Mutations in an antibody Fv against a Vibrio STAS domain protein

The target is a STAS domain-containing protein from Vibrio. Its site spans strands near the N-terminus, a loop bearing a lysine and a histidine, and a helical surface of leucines and charged residues.

Target sequence: MRESIAISQLKHALVASIQADLSAGILADFCHELLSQLAENYIHGVLIDMAGVKTLDRQDIEALIQISLHVQVMGRQCIFVGFRPGIVMGLMNLGVDTSALCCAADLEQGLVLLRESQERRDG

Starting Fv: VH: QVQLVQSGAEVKKPGASVKVSCKASGYTFTKYYINWMRQAPGQGLEWMGWIGAGDGSTKYADKFQGRVTFTLDTSISTAYMELSRLRSDDTAVYYCARDEFDEDDFDYWGQGTLVTVSS VL: DVVMTQSPLSLPVTLGQPASISCRSSQSVSPSISSLFLHWYLQKPGQSPQLLIYKLSKRASGVPDRFSGSGSGTDFTLKISRVEAEDVGVYYCMQAFGEPRTFGQGTKLEIK

Backbone model:
Amino acid sequence: MRESIAISQLKHALVASIQADLSAGILADFCHELLSQLAENYIHGVLIDMAGVKTLDRQDIEALIQISLHVQVMGRQCIFVGFRPGIVMGLMNLGVDTSALCCAADLEQGLVLLRESQERRDG
Amino acid sequence: QVQLVQSGAEVKKPGASVKVSCKASGYTFTKYYINWMRQAPGQGLEWMGWIGAGDGSTKYADKFQGRVTFTLDTSISTAYMELSRLRSDDTAVYYCARDEFDEDDFDYWGQGTLVTVSS
Amino acid sequence: DVVMTQSPLSLPVTLGQPASISCRSSQSVSPSISSLFLHWYLQKPGQSPQLLIYKLSKRASGVPDRFSGSGSGTDFTLKISRVEAEDVGVYYCMQAFGEPRTFGQGTKLEIK
């Protein structure tokens, strides 16, 4: 039996809360479900909540980056929120190019960024 | 003084439609959402969906998809909920409530509209 | 659907005594989500519901400090430190982190 990442639908955003150890199977199921929901709704973007993630290996972050790129190809924002300091240090030590990631300190700030970005695109 | 004032009680037969209005005052209508809830006699609250007063976007709970329609008349700061193909189990008090874009906390509610469906 | 299960459903309390109402969600949520999207309402007899606690633990305007909210994961609690006569009514928790938004069944608070 495979665990899944829960996706909460707020008014114009999807929020993925990661609270379990990641695996290729979990991330593949997440990507499929996420892209399906993005195709069906007036969703402006995705927030990936990393606050519950205490460890993250290279394969996991690379898969998350690919998911972010798929969201961007669909014309939507993808914002990572709540990276723990230890995770940030680990990504730097792994040499992962994080310059393409859109990040915010927490979910509340991520929602603000998403709203502000959408207002600029609409205006 | 934020206020939401709903239309009066309705009595309908099965198969009919009902349209409940919710007139807002005391705030900038187009900056908020209007949510619709209902409460059957002696029962708890049930969320039906929302409409964004600024952009007209809507979300309907799956249970009501295809039977409920939310509309607006922003010139008079009014939201409407229309429920079609009424059944006896649609008998309830229907409420509108407002919330901001990303909070989903309903800080002001209308007084409720009793809709009775009986043959 | 996320099911919100309240207990007790009926809560007789002596004036001046504390009260506690439990709300359990069918899905576990991170603290980030629950601190934004878990709310409590009070419906006094013959009235519309009114916002009581929002964002897990924040009191709505005019709500006295004897009301408090807390919780995490699946378990959420509303506490009243000293029940007063005006507290009579039905209390509902509500989640706004899943689709659709759902309320608990309600807890009817009565004075013994």

All structures and binding effects here are model predictions, and experiments might show otherwise. Binder residues are labelled VH or VL, unlabelled residues belong to the target, and numbering is sequential along each chain. Each step is made from, and compared with, the best design so far.

1. VL Val29Ser changes a CDR-L1 residue with no steady target contact. The variant is predicted to bind more weakly and is set aside. Its placement is uncertain, but the valine may support the loop from within.

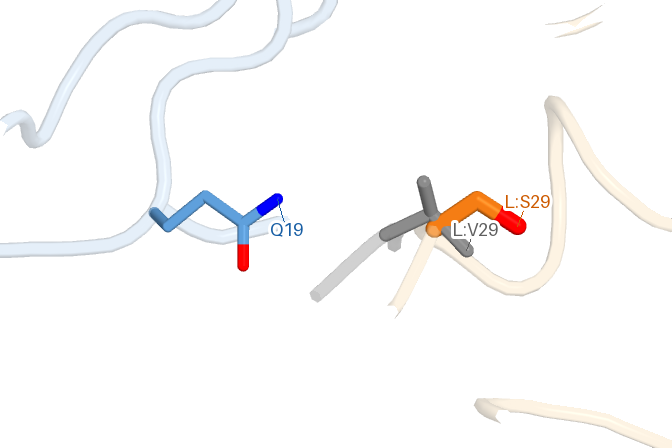
VL Val29Ser near Gln19, with the old side chain gray, the new one orange and the target's residues blue. Here and below, any dashes link polar atoms that lie close in one sampled model; the text counts only contacts that most of the models share.

2. VH Trp50Tyr replaces a ring resting on Lys11, while VL Val29Tyr enlarges the noncontacting valine. Predicted binding is far weaker, and no reliable complex emerges. Lost cover for the lysine or crowding within CDR-L1 could be responsible.

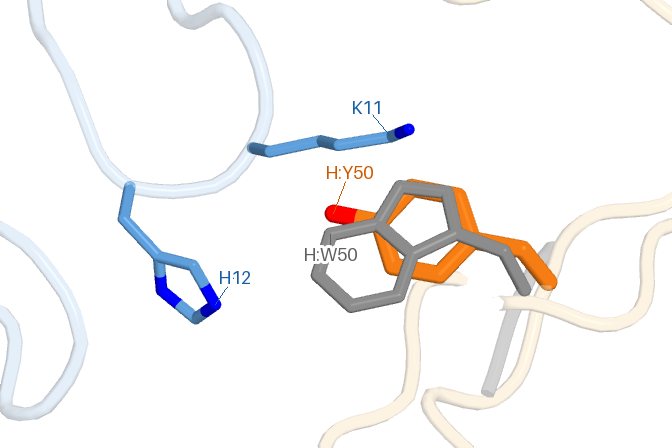
VH Trp50Tyr beside Lys11 and His12.

3. VL Ser30Leu alters a serine that grazes Ser17, Gln19 and Asp49. This Fv is predicted to bind more weakly, with no well-defined position on the target. A hydrophobic side chain may suit that polar patch poorly.

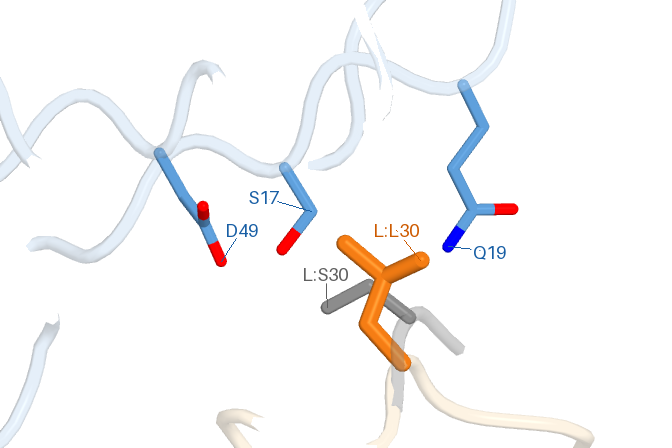
VL Ser30Leu with Ser17, Gln19 and Asp49.

4. This step combines VH Asp99Val, VL Ser30Gly and VL Arg101Tyr. The aspartate forms a salt bridge with Lys11, the serine skims the polar patch, and the arginine hydrogen-bonds to the Gln9 backbone. The combination is predicted to bind far more weakly. Its geometry is unresolved, and losing the charge that partners Lys11 is only one possible cause.

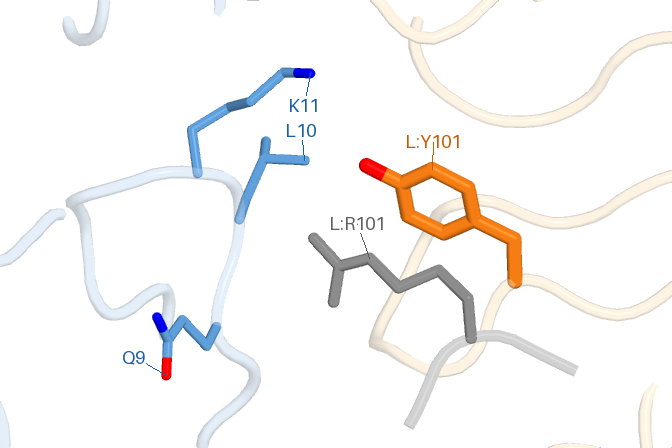
VL Arg101Tyr near Gln9, Leu10 and Lys11.

5. VL Leu36Ile exchanges a leucine lying against Leu107 and Glu108 for its isomer. Far weaker binding is predicted, without a dependable arrangement of the complex. Isoleucine branches closer to the backbone, which may disturb the loop or its fit against the helix.

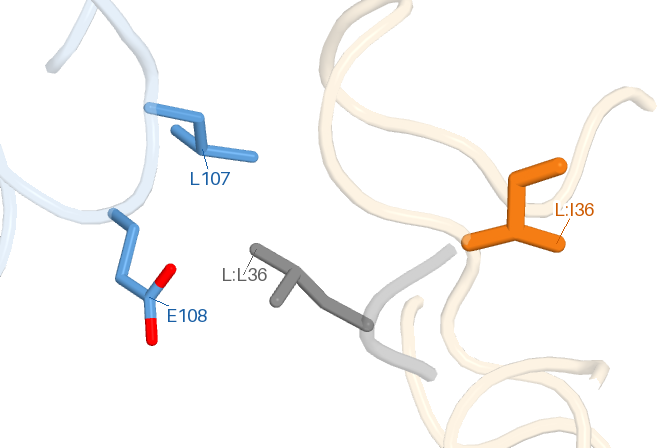
VL Leu36Ile, overlaid on the earlier design's pose, with Leu107 and Glu108.

6. VL Ser30Asn puts an amide where the serine brushes Ser17, Gln19 and Asp49. The variant is predicted to bind more weakly and cannot be placed reliably. Since leucine also loses ground here, size may matter more than polarity.

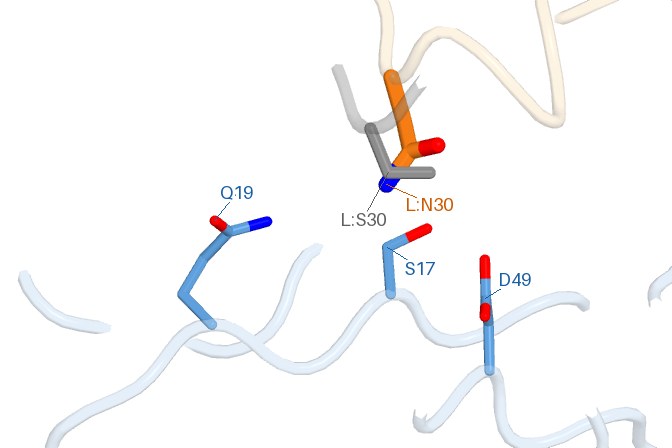
VL Ser30Asn with Ser17, Gln19 and Asp49.

7. VH Asp104Arg reverses the charge of a second salt-bridge partner of Lys11, and VL Arg101Ser replaces the side chain bonded to the Gln9 backbone. The pair is predicted to bind far more weakly, so the starting Fv remains the best design so far. The new contacts are uncertain, though repulsion between VH Arg104 and Lys11 is plausible.

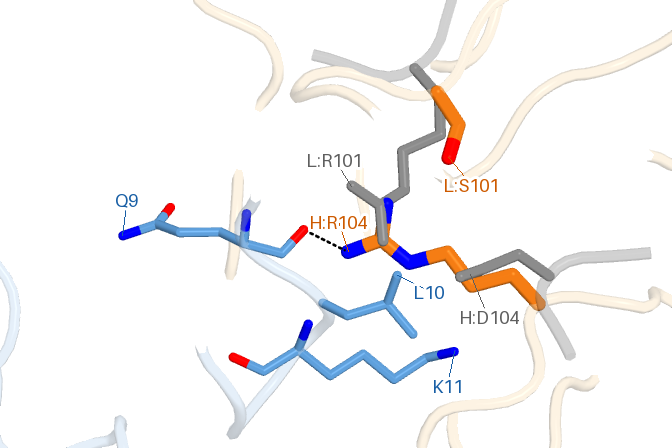
VH Asp104Arg and VL Arg101Ser around Gln9, Leu10 and Lys11.

8. VH Gly52Glu and VL Gly98Asp add acids to CDR-H2 and CDR-L3, where neither glycine makes a lasting contact. The result is predicted to bind more tightly, and both mutations are carried forward. VH Glu52 hydrogen-bonds to His12, while VL Asp98 rests on Ser8 and bonds to the Gln9 backbone. Either or both may supply the gain, even though VL Arg101 now lies near the like charge of Lys11.

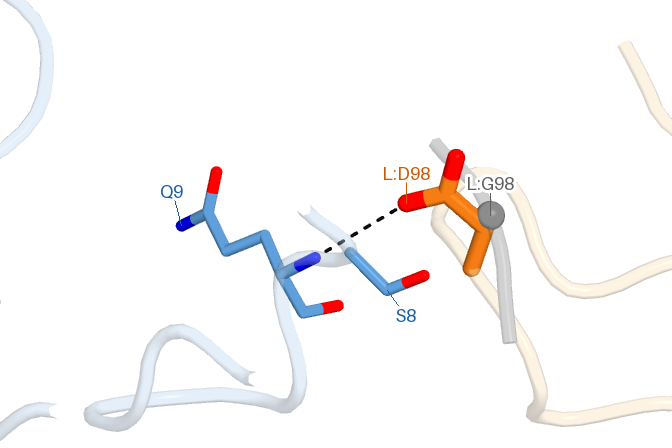
VL Gly98Asp beside Ser8 and Gln9.

9. VH Glu52Asn, VH Glu100Trp and VH Phe101Gln come together. Beforehand, the first glutamate bonds to His12, the second has a backbone hydrogen bond with Lys11 and a salt bridge with Arg115, and the phenylalanine lies on Leu114 and Arg115. Predicted binding is about unchanged, and the mutations are not kept. VH Trp100 reaches Glu119, Arg120 and Arg121, VH Gln101 meets Lys11 and Arg115, and CDR-H1 engages Asp122, but several His12 contacts disappear. Gains near the C-terminus seem to offset losses at the loop.

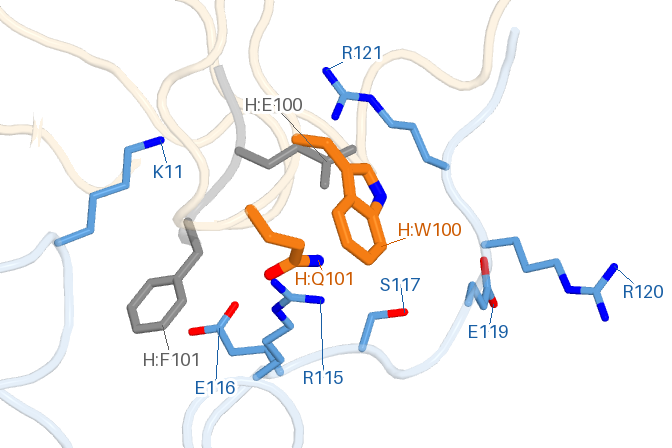
VH Phe101Gln and VH Glu100Trp with Lys11, Arg115, Glu119, Arg120 and Arg121.

10. VL Ser30Thr, VL Ala96Lys and VL Phe97Asp alter residues that respectively skim the polar patch, graze Leu10 and make a backbone hydrogen bond with Ser8. The variant is predicted to bind far more weakly and is dropped. No trustworthy structure explains this, although two new charges may be hard to accommodate in CDR-L3.

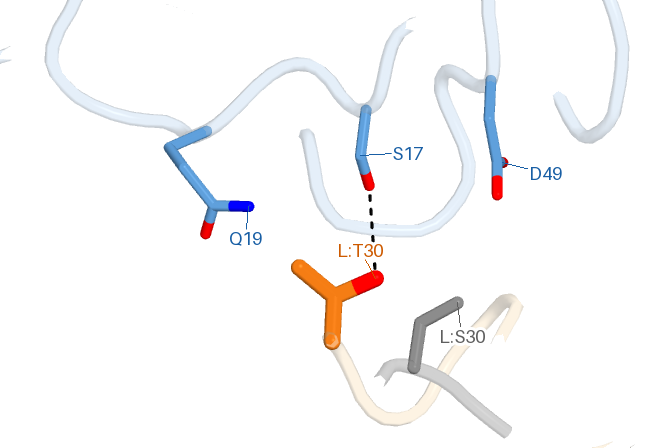
VL Ser30Thr with Ser17, Gln19 and Asp49.

11. VL Ile33Leu reshapes a side chain in light contact with Val15, Ser17 and Leu107. Tighter binding is predicted, making this the best design so far. The leucine settles against Val15 and Leu107, and this closer hydrophobic fit apparently outweighs a lost hydrogen bond from VH Ser57 to His12.

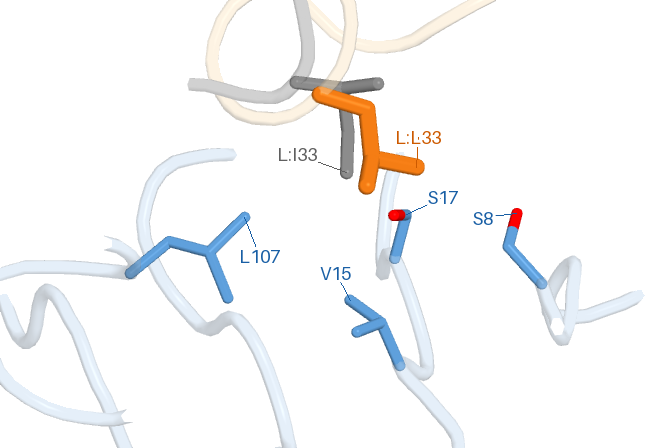
VL Ile33Leu among Ser8, Val15, Ser17 and Leu107.

12. VL Arg101Tyr, now alone, removes the positive charge close to Lys11. Predicted binding stays about level, and the arginine is retained. The tyrosine hydrogen-bonds to Lys11, and VH gains contacts with Lys11 and His12, so the contacts do not explain the lack of benefit. The result suggests that the other mutations drive the loss in step 4, though the background differs.

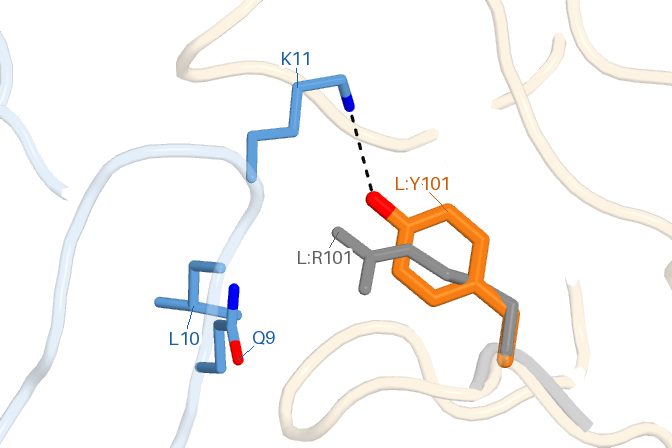
VL Arg101Tyr with Gln9, Leu10 and Lys11.

13. VH Tyr33Pro replaces a ring that touches Lys11 and bonds to His12. With it come VL Leu33Ile, at Val15 and Leu107, and VL Leu36Gln, at Leu107 and Glu108. This Fv is predicted to bind far more weakly and is discarded. The isoleucine preserves its contacts, but the proline loses the His12 bond and the glutamine only brushes Glu108. Both losses may contribute.

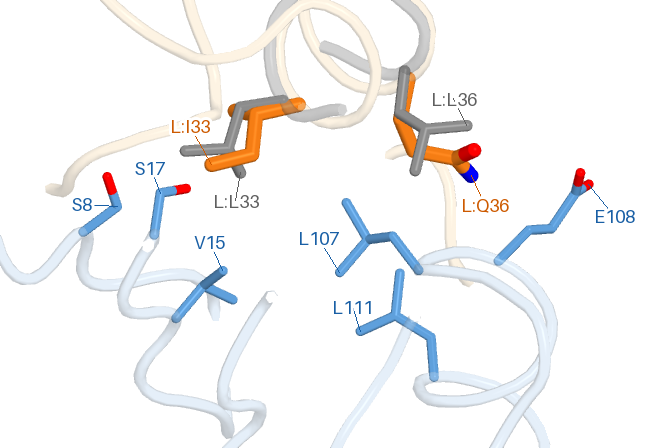
VL Leu33Ile and VL Leu36Gln with Val15, Leu107, Glu108 and Leu111.

14. VH Asp104Gln neutralizes a salt-bridge partner of Lys11, VL Pro31Arg replaces a proline grazing Gln19, and VL Arg101Leu removes the positive charge near Lys11. The variant is predicted to bind more tightly, and all three are carried forward. VH Gln104 lies against Lys11, VH Phe101 adds contacts with Lys11 and His12, and VH Ser57 regains its His12 bond. Neither new VL residue steadily touches the target. Removing an acid and a base together may preserve charge balance while improving packing, but no single mutation can be credited.

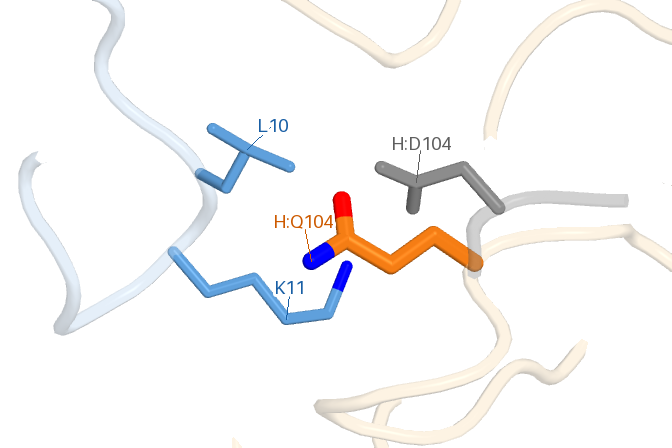
VH Asp104Gln beside Leu10 and Lys11.

15. VH Phe101Trp enlarges a ring contacting Lys11, His12, Ala13, Leu111, Leu114 and Arg115, while VL Ser30Pro replaces a serine skimming Ser17 and Gln19. Binding is predicted to weaken, and neither is kept. The proline makes the same faint contacts, but the tryptophan loses His12 and Ala13, and VH Trp50 and VH Ser57 also release His12. The larger ring may fit poorly between loop and helix, though the proline could contribute.

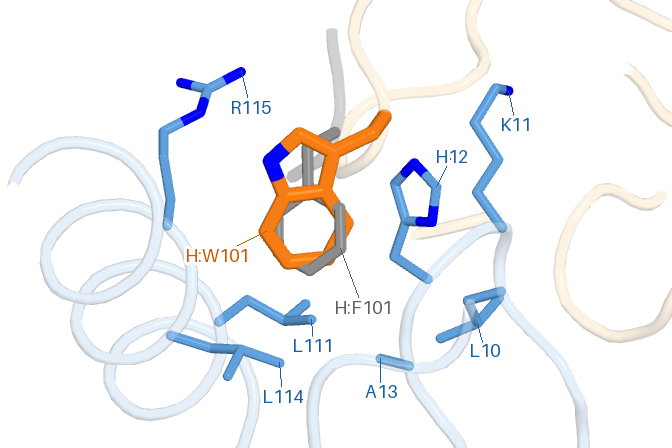
VH Phe101Trp with Lys11, His12, Ala13, Leu111, Leu114 and Arg115.

16. VH Phe101Tyr adds a hydroxyl to that same ring, and VH Gln104Asp restores the acid where glutamine rests on Lys11. Predicted to bind more weakly, the pair is set aside. The salt bridge returns, but the tyrosine keeps only Arg115, and VH Trp50 leaves His12. The hydroxyl may be unwelcome in this partly hydrophobic space.

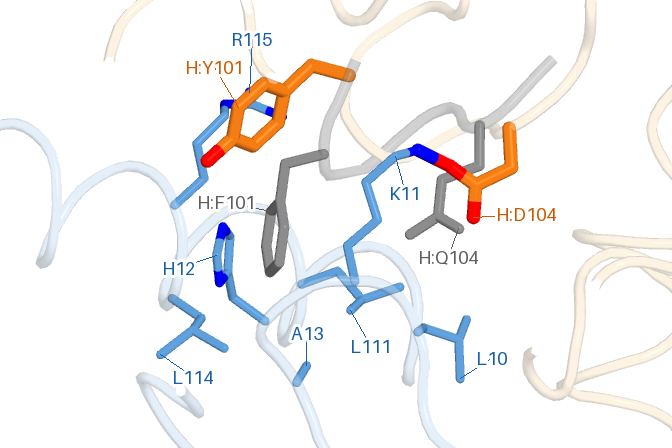
VH Phe101Tyr and VH Gln104Asp with Lys11, His12, Leu111, Leu114 and Arg115.

17. VH Asp99Asn neutralizes the remaining salt-bridge partner of Lys11, VH Gln104Thr shortens the side chain lying against it, and VL Ser30Pro again alters the serine near Ser17 and Gln19. The prediction is for far weaker binding. Both new VH residues merely graze Lys11, and VH Phe101 loses its packing on Lys11, His12 and Ala13. New backbone hydrogen bonds to Lys11 apparently cannot replace the lost charge pairing and packing.

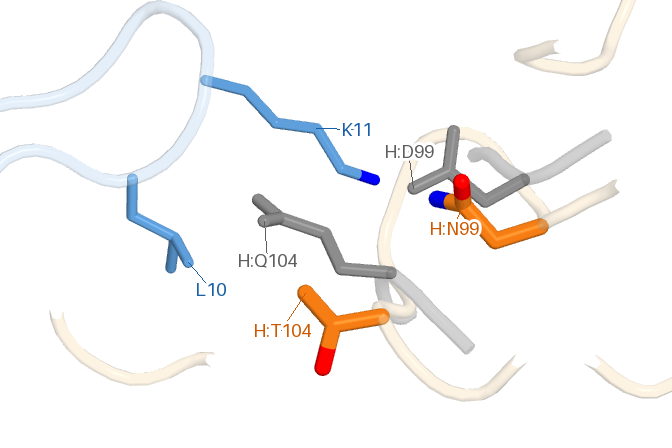
VH Gln104Thr and VH Asp99Asn near Leu10 and Lys11.

The best design overall comes from step 14 and is predicted to bind far more tightly than the start, with a confidently modelled interface. It carries VH Gly52Glu, VH Asp104Gln, VL Pro31Arg, VL Ile33Leu, VL Gly98Asp and VL Arg101Leu.

Final Fv: VH: QVQLVQSGAEVKKPGASVKVSCKASGYTFTKYYINWMRQAPGQGLEWMGWIEAGDGSTKYADKFQGRVTFTLDTSISTAYMELSRLRSDDTAVYYCARDEFDEQDFDYWGQGTLVTVSS VL: DVVMTQSPLSLPVTLGQPASISCRSSQSVSRSLSSLFLHWYLQKPGQSPQLLIYKLSKRASGVPDRFSGSGSGTDFTLKISRVEAEDVGVYYCMQAFDEPLTFGQGTKLEIK

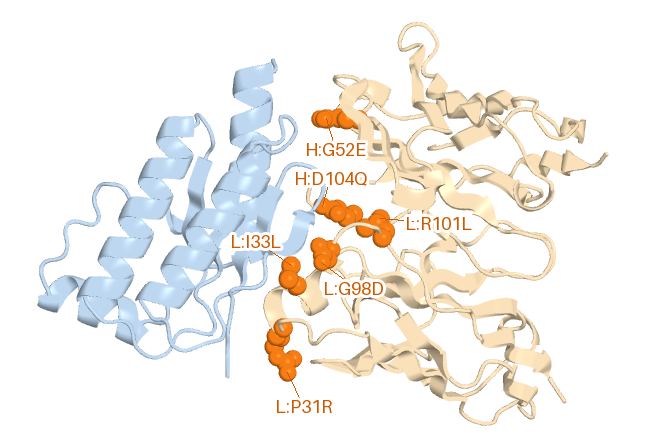
The final complex, with the target pale blue, the binder pale orange and side chains that differ from the start as orange spheres.

The predictions favor a binder that encloses Lys11 and His12. This takes an acid at VH 99, aromatic rings at VH 33 and VH 50, and hydrogen-bonding partners for His12 at VH 52 and VH 57. Phenylalanine at VH 101 spans loop and helix, and glutamine suits VH 104 when VL 101 is also neutral. VL Leu33, VL Leu36 and VL Phe37 cover the hydrophobic surface of Leu10, Leu107 and Leu111. Around them, VH Asp102 pairs with Arg115, VL Lys55 with Glu108, VL Ser32 with Asp49, and VL Asp98 with the Gln9 backbone.

Single mutations argue against isoleucine at VL 33 or VL 36, serine at VL 29, and leucine or asparagine at VL 30. With less certainty, because the mutations come in groups, the predictions also disfavor neutralizing VH Asp99, placing a positive charge at VH 104, or enlarging VH Phe101.